Nanobody design against a nuclear transport factor 2 family protein

The target is a nuclear transport factor 2 family protein from a Geodermatophilaceae bacterium.

Target sequence: MSTPLDLIVAWHDAVRDRDLEAVAGLVHSDVEVGGPKGSGHGVDLIREWVQTSGIGLEIESFLQRGLTFVVGQEATWPDPDAAGGRTQPVAVASVFVVQGARISKILRFDEAEAALEAAGFRSTPN

Starting nanobody, numbered sequentially along the chain: EVQLVESGGGVVQPGGSLRLSCVASRILVSKRLMAWYRQTPGNQRDWLATIDKFGTTKYADSVKGRFTVSRDNAKNTVYLQMNSLRPEDTALYYCRDLVKSYWGQGTLVTVSS

This is the structural model for those sequences.
Amino acid sequence: MSTPLDLIVAWHDAVRDRDLEAVAGLVHSDVEVGGPKGSGHGVDLIREWVQTSGIGLEIESFLQRGLTFVVGQEATWPDPDAAGGRTQPVAVASVFVVQGARISKILRFDEAEAALEAAGFRSTPN
Amino acid sequence: EVQLVESGGGVVQPGGSLRLSCVASRILVSKRLMAWYRQTPGNQRDWLATIDKFGTTKYADSVKGRFTVSRDNAKNTVYLQMNSLRPEDTALYYCRDLVKSYWGQGTLVTVSS
């Protein structure tokens, strides 16, 4: 039986491996998917985004409150002019929500503070 | 190419303590989200604890207050201090690099008598 953290890690593995069936299989069919330019719903959106962006994501940290995670990540993208063919890593963050055995929400942010606000985490932790 | 080598397992009486070590090669534990898992026969591996690159630790409820994860960056080693051990803690213990999903070979802890 997979924990919520294990689902999030497996999703990152699937993105790294470009395994679009696994990316889709780890989320609900109506998964909420979002970035800086807005959000939508549906497994096809997350599959398309992973495929077309070429994004690589590596987990660095997480905060958890219930089934909601704020995950700190390093992002890279394809760059044919860069050594190794990818950009230098950029620190980003995402909100993940798990329901049952699947991810129901994946919201990407350029900064951890925006992810914390979106997740409803307090700016003064207690 | 990345290797994680666990050690420190053994046989201990209930109420006893052990410290497990995980020595890493080809990665820096200081820059990774590192985890400990354990597995009993016939079951999936269970997450126990993490330590992230900022030094923040998290624990599963089953071990909170009894187990402590830490690291020594100079030795590139992650530790699991296990106190107040119980027979149900008997398992094969694994170190894991969650960033790239690398696993060690495991070290056996037996709590008996």

All structures and binding effects described here are computed, not measured.

The first variant, K58→N/V99→S, is predicted to improve binding greatly over the starting nanobody. In CDR2, N58 rests against target F62 as the lysine did. In CDR3, V99 lay against target E58 and made a backbone hydrogen bond to target R16, whereas S99 hydrogen bonds to the backbone of target I59, and binder K100 now lies along target E58. A small hydroxyl plausibly suits this exposed strand backbone, though either swap could be responsible. This variant becomes the template for further swaps.

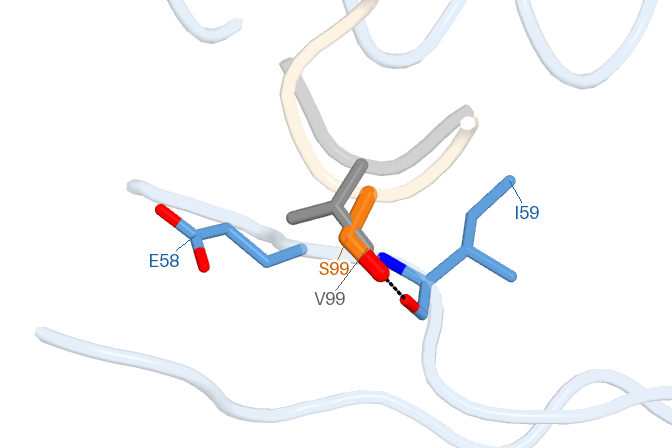
V99→S beside target E58 and I59, with the old side chain gray, the new one orange and target residues blue. In every panel, a dashed line is a polar contact in that particular model; some don't hold up in repeat predictions, and the text doesn't count them.

K53→R/R96→L/S101→L is predicted to impair binding severely, and the template stays. In the template, K53 in CDR2 forms a salt bridge with target E60, while R96 and S101 in CDR3 both engage target D13. The variant cannot be placed reliably on the target. Leucines cannot offer an aspartate a charge or a hydrogen bond, which may be part of the problem.

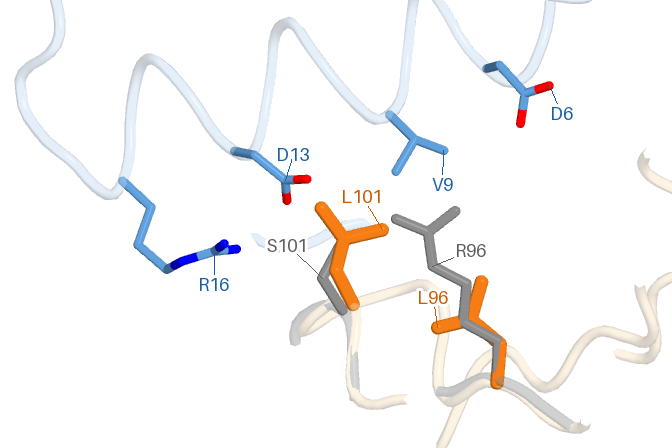
S101→L and R96→L, laid onto the template's pose, near target D6, V9, D13 and R16.

With L33→F/S99→T/K100→R, predicted binding is also heavily impaired. In CDR1, L33 touched target I59 and F62, and F33 spreads across the whole I59 to F62 stretch. However, T99 lacks the serine's bond to target I59, and R100, while still paired with target E58, brings its positive charge up against target R16. Binder R96 also switches from target D13 to D6. Broader contact evidently does not guarantee a better design.

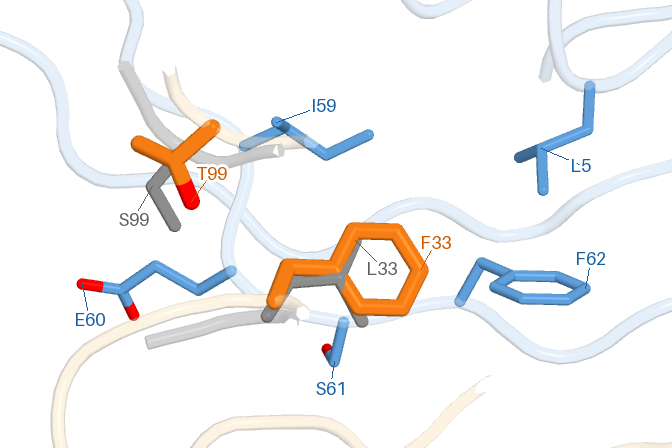
L33→F and S99→T near target L5 and the stretch from I59 to F62.

D52→Y/K53→R/S101→A is predicted to impair binding sharply, and yields no dependable model of the complex. The swaps put a bulky ring where D52 sat against target S61, alter the partner of target E60, and remove the hydroxyl that bonded to target D13. Their effects cannot be separated.

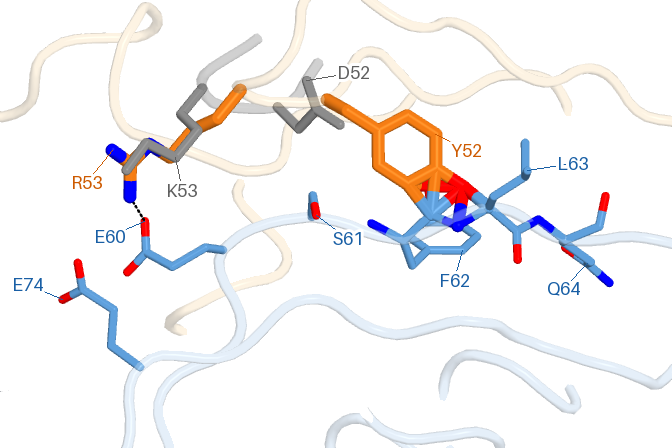
D52→Y and K53→R near target E60 to Q64 and E74.

On its own, L33→P is predicted to impair binding severely. The leucine lay against target I59 and F62, and with proline the nanobody has no trustworthy placement. Proline is shorter and restricts the backbone, which this template may not accommodate.

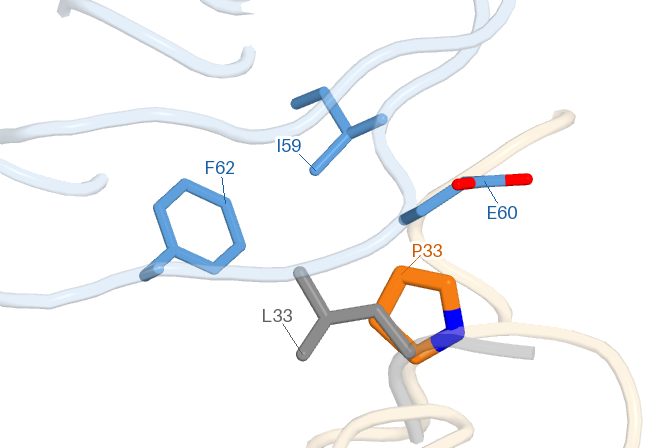
L33→P near target I59, E60 and F62.

T50→G, a single swap in CDR2, is predicted to impair binding. The threonine leaned on target F62, and glycine makes no consistent contact. Binder W47 now reaches F62 and binder N58 bonds to its backbone, but in this setting that apparently does not make up for the missing side chain.

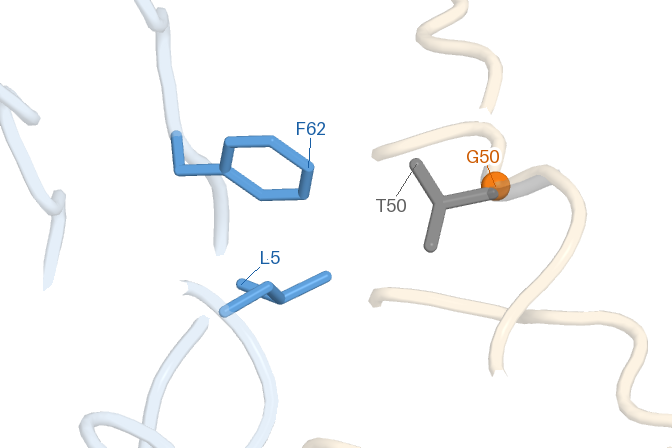
T50→G near target L5 and F62.

For L33→F/T56→D/S99→N, the prediction is strongly impaired binding, with no reliable complex. The variant replaces the leucine against target I59 and F62 and the serine bonded to the I59 backbone. It also adds a negative charge at CDR2 position 56, which had no regular contact. Any of these could contribute.

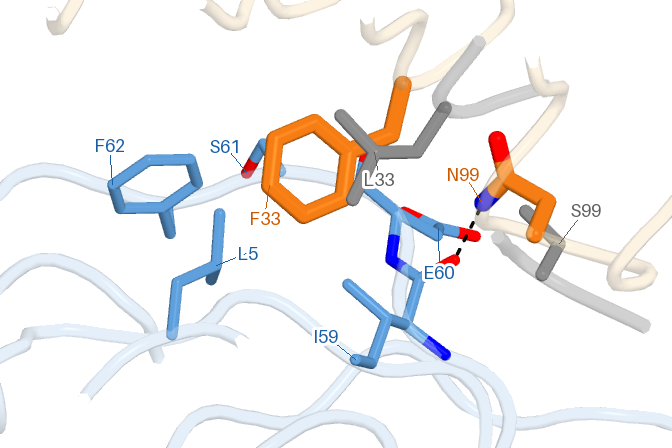
L33→F and S99→N near target L5 and I59 to F62.

L28→A/S99→V is predicted to impair binding. Position 28 in CDR1 stays clear of the target with either residue. V99 returns to its original contacts with target R16 and E58, giving up the bond to target I59. Binder K100 no longer lies along target E58, although binder K53 gains a salt bridge to target E74. This supports serine at 99, but an indirect effect of A28 remains possible.

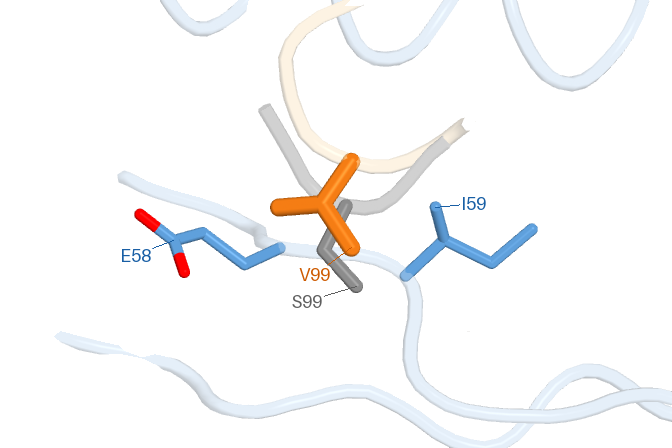
S99→V beside target E58 and I59.

Binding is predicted to be badly impaired by L33→S/F54→L. The position of the nanobody becomes uncertain. Both swaps shrink a nonpolar side chain that covered the target strand, L33 at target I59 and F62 and F54 at target S61, so lost surface is a plausible cause.

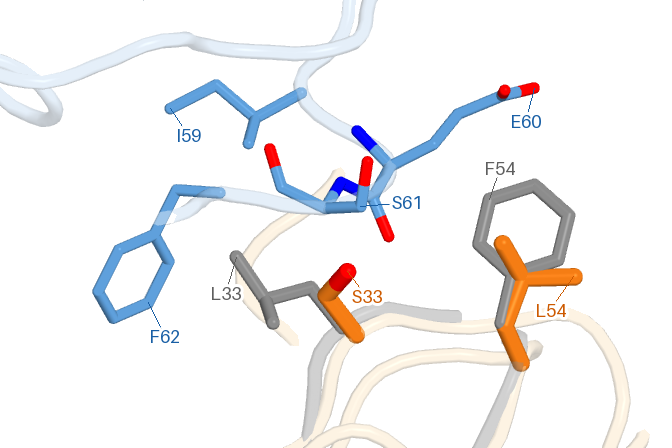
L33→S and F54→L, laid onto the template's pose, near target I59 to F62.

L33→P/T50→G/S101→K is predicted to improve binding and becomes the template. P33 sits against target I59 and E60 rather than I59 and F62, and G50 only grazes target F62. Binder D52 now meets F62 and bonds to its backbone, and framework W47 reaches target D6. On the target helix, K101 trades the serine's hydrogen bond to D13 for side-chain contact with it and a salt bridge to D17.

The proline and glycine were each unfavorable alone. Together they may let CDR2 settle closer to the strand, or the lysine may outweigh their cost. No variant separates these explanations.

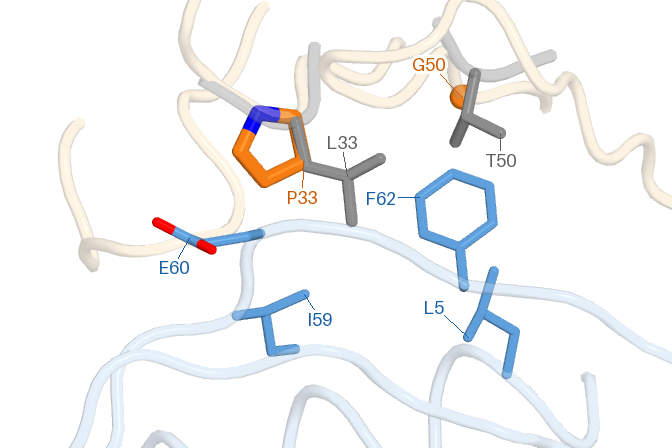
L33→P and T50→G near target L5, I59, E60 and F62.

The lone swap F54→N is predicted to impair binding. The CDR2 phenylalanine lay against target S61, which asparagine hardly reaches. A broad ring seems to cover this spot better than a small polar group.

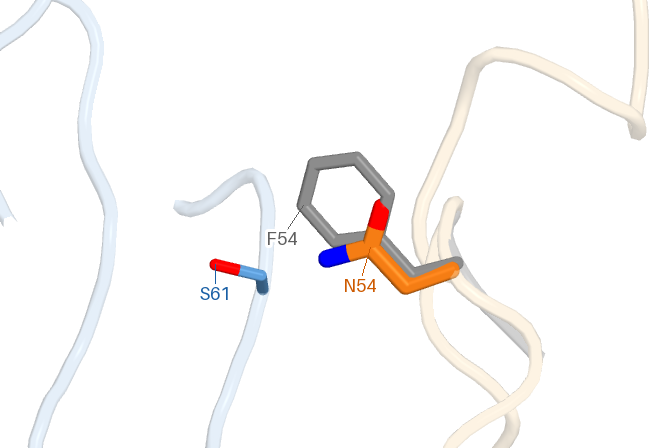
F54→N beside target S61.

G50→L/S99→T/K101→R is predicted to impair binding by a wide margin. L50 gains contact with target L5 and F62, but binder D52 and N58 lose their side-chain contact with F62, and framework Y37 loses its hydrogen bond to target D6. T99 keeps the backbone bond to target R16 and adds contact with E58. R101 pairs with both target D13 and D17, yet sits near the like-charged R16. The leucine may be wedging its neighbors away, although repulsion could also matter.

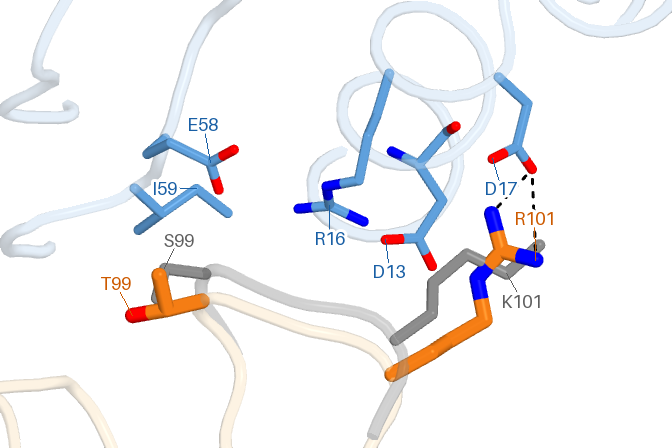
K101→R and S99→T near target D13, R16, D17, E58 and I59.

P33→L/N58→K/K101→S restores three starting residues and is predicted to impair binding greatly. The nanobody shifts on the target. L33 meets target F62 instead of I59 and E60. K58 touches target F62 and L63 but lacks the asparagine's contact with L5 and hydrogen bond to Q64. S101 bonds to target D13 without the salt bridge to D17. Binder D52 also lets go of target F62, and binder W47 of D6, so glycine at 50 does not sustain those contacts by itself.

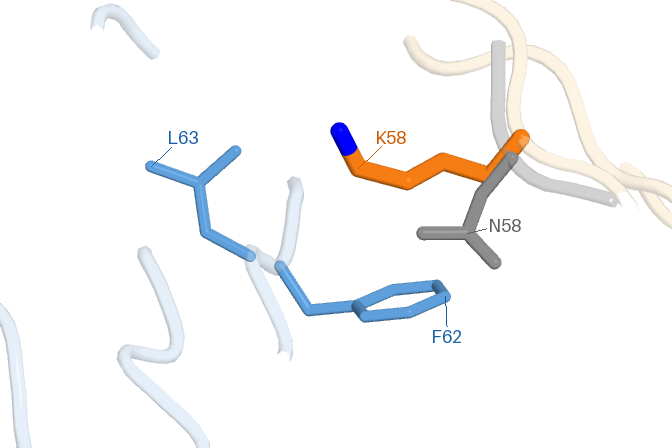
N58→K near target F62 and L63, with the old binder laid onto the new pose.

A large impairment of binding is predicted for G50→T/N58→Q. T50 only brushes target L5. Q58, one carbon longer than asparagine, makes faint contact with target F62, L63 and Q64 and loses the hydrogen bond to Q64. The side-chain contacts of binder D52 with target F62 and binder W47 with target D6 disappear too. This template appears to leave little room for larger residues here.

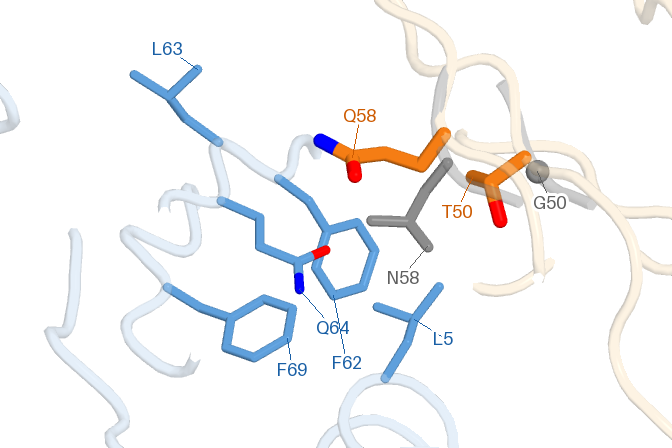
N58→Q and G50→T near target L5, F62, L63, Q64 and F69.

V29→F is predicted to improve binding and is kept in the template. Neither residue at this CDR1 position makes a lasting contact with the target, but nearby binder K31 gains a salt bridge to target E74. The effect is presumably indirect, perhaps through the shape of the loop.

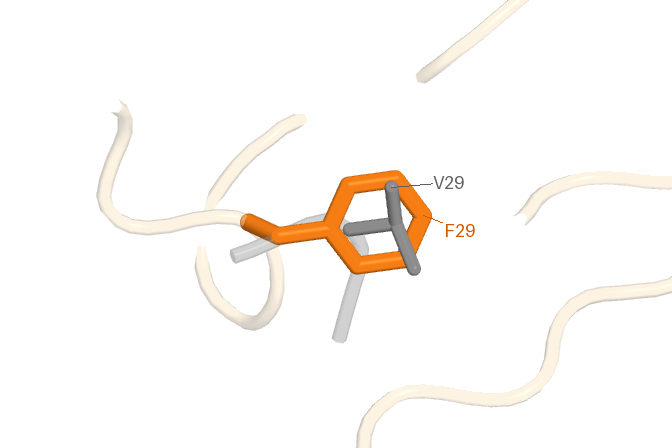
V29→F, with no target residue close enough to be drawn.

T56→S/R96→Y is predicted to impair binding substantially. Position 56 skims target F62 and L63 with either residue. Y96 replaces the salt bridge to target D13 with a hydrogen bond, removing a positive charge from beside target R16. Binder K100 and K101 gain contact with R16, but the K31 salt bridge to target E74, the S99 bond to target I59 and some Y37 contact with target D6 are lost. The charge at 96 seems the likelier cause, though it is not isolated.

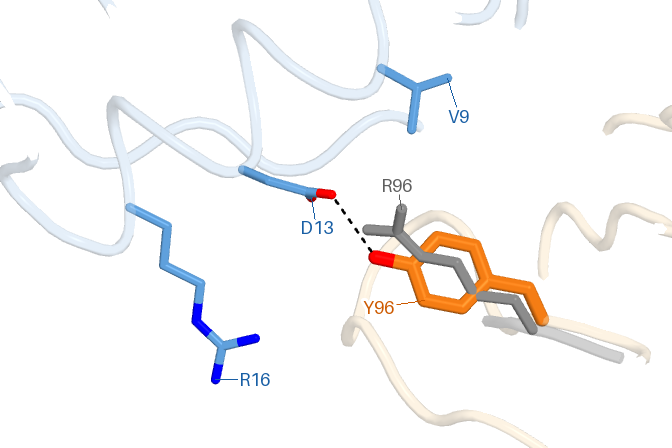
R96→Y near target V9, D13 and R16.

With P33→M/D52→K/R96→N, binding is predicted to be severely impaired, and no credible complex emerges. The swaps replace the proline against target I59 and E60, the aspartate bonded to the target F62 backbone, and the arginine paired with target D13. Losses on both the strand and the helix may add up.

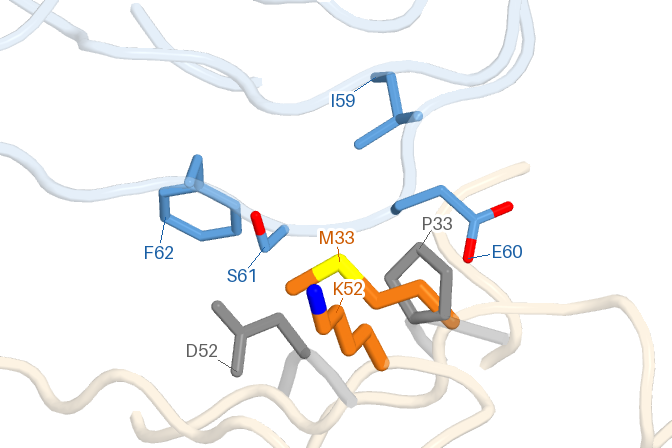
P33→M and D52→K near target I59 to F62.

L98→E/S99→D is predicted to impair binding drastically, again without a reliable placement. In CDR3, L98 made nonpolar contact with target V9, and S99 bonded to target R16 and the I59 backbone. New negative charges probably fit poorly beside a valine and near the acidic target D13 and E58.

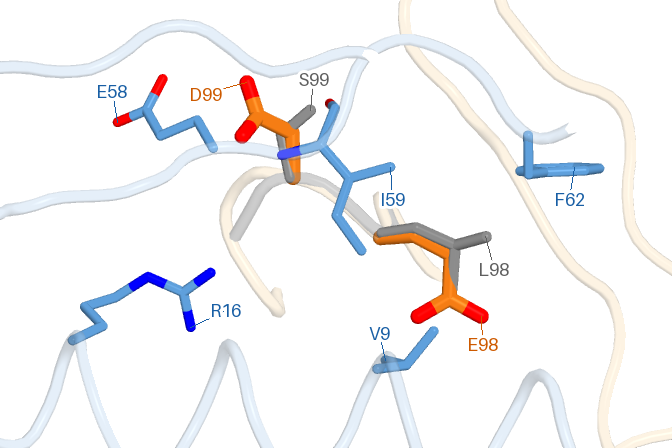
L98→E and S99→D, laid onto the template's pose, near target V9, R16, E58, I59 and F62.

The best design overall carries V29→F/L33→P/T50→G/K58→N/V99→S/S101→K. It is predicted to bind far better than the starting nanobody, and its interface is modelled with confidence.

Final nanobody: EVQLVESGGGVVQPGGSLRLSCVASRILFSKRPMAWYRQTPGNQRDWLAGIDKFGTTNYADSVKGRFTVSRDNAKNTVYLQMNSLRPEDTALYYCRDLSKKYWGQGTLVTVSS

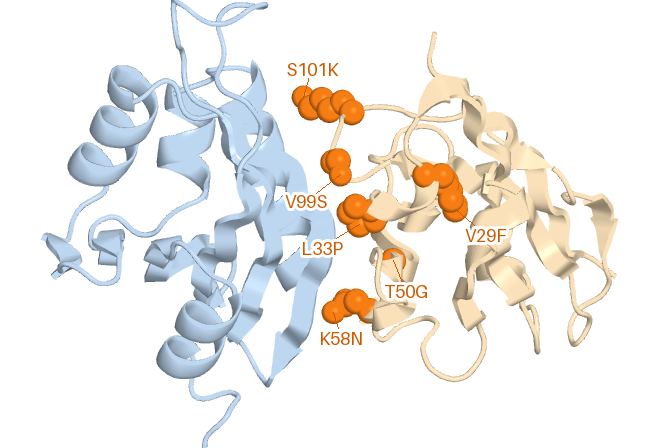
The final complex, with the target pale blue, the binder pale orange and side chains that differ from the start as orange spheres.

The predictions favor a binder that spans the target's helix from L5 to D17 and its strand from E58 to Q64. Positive side chains meet the target's acids: binder K31 with E74, K53 with E60, R96 with D13, K100 with E58, and K101 with D17. Short polar side chains supply hydrogen bonds, binder D52 and S99 to the target backbone at F62 and I59, and binder N58 to target Q64. Nonpolar or aromatic cover comes from binder W47 over target T3, L5 and D6, F54 over S61, and L98 over V9, while binder Y37 bonds to target D6. Binder P33 and G50 are favored only as a set with K101, and F29 appears to help from outside the interface.

The predictions disfavor a small polar residue at binder position 54. Evidence from combined swaps also argues against removing the charge at 96, placing acids at 98 and 99, enlarging 50, 52, 58 or 99 in the final design, and putting arginine at 100 or 101, close to target R16.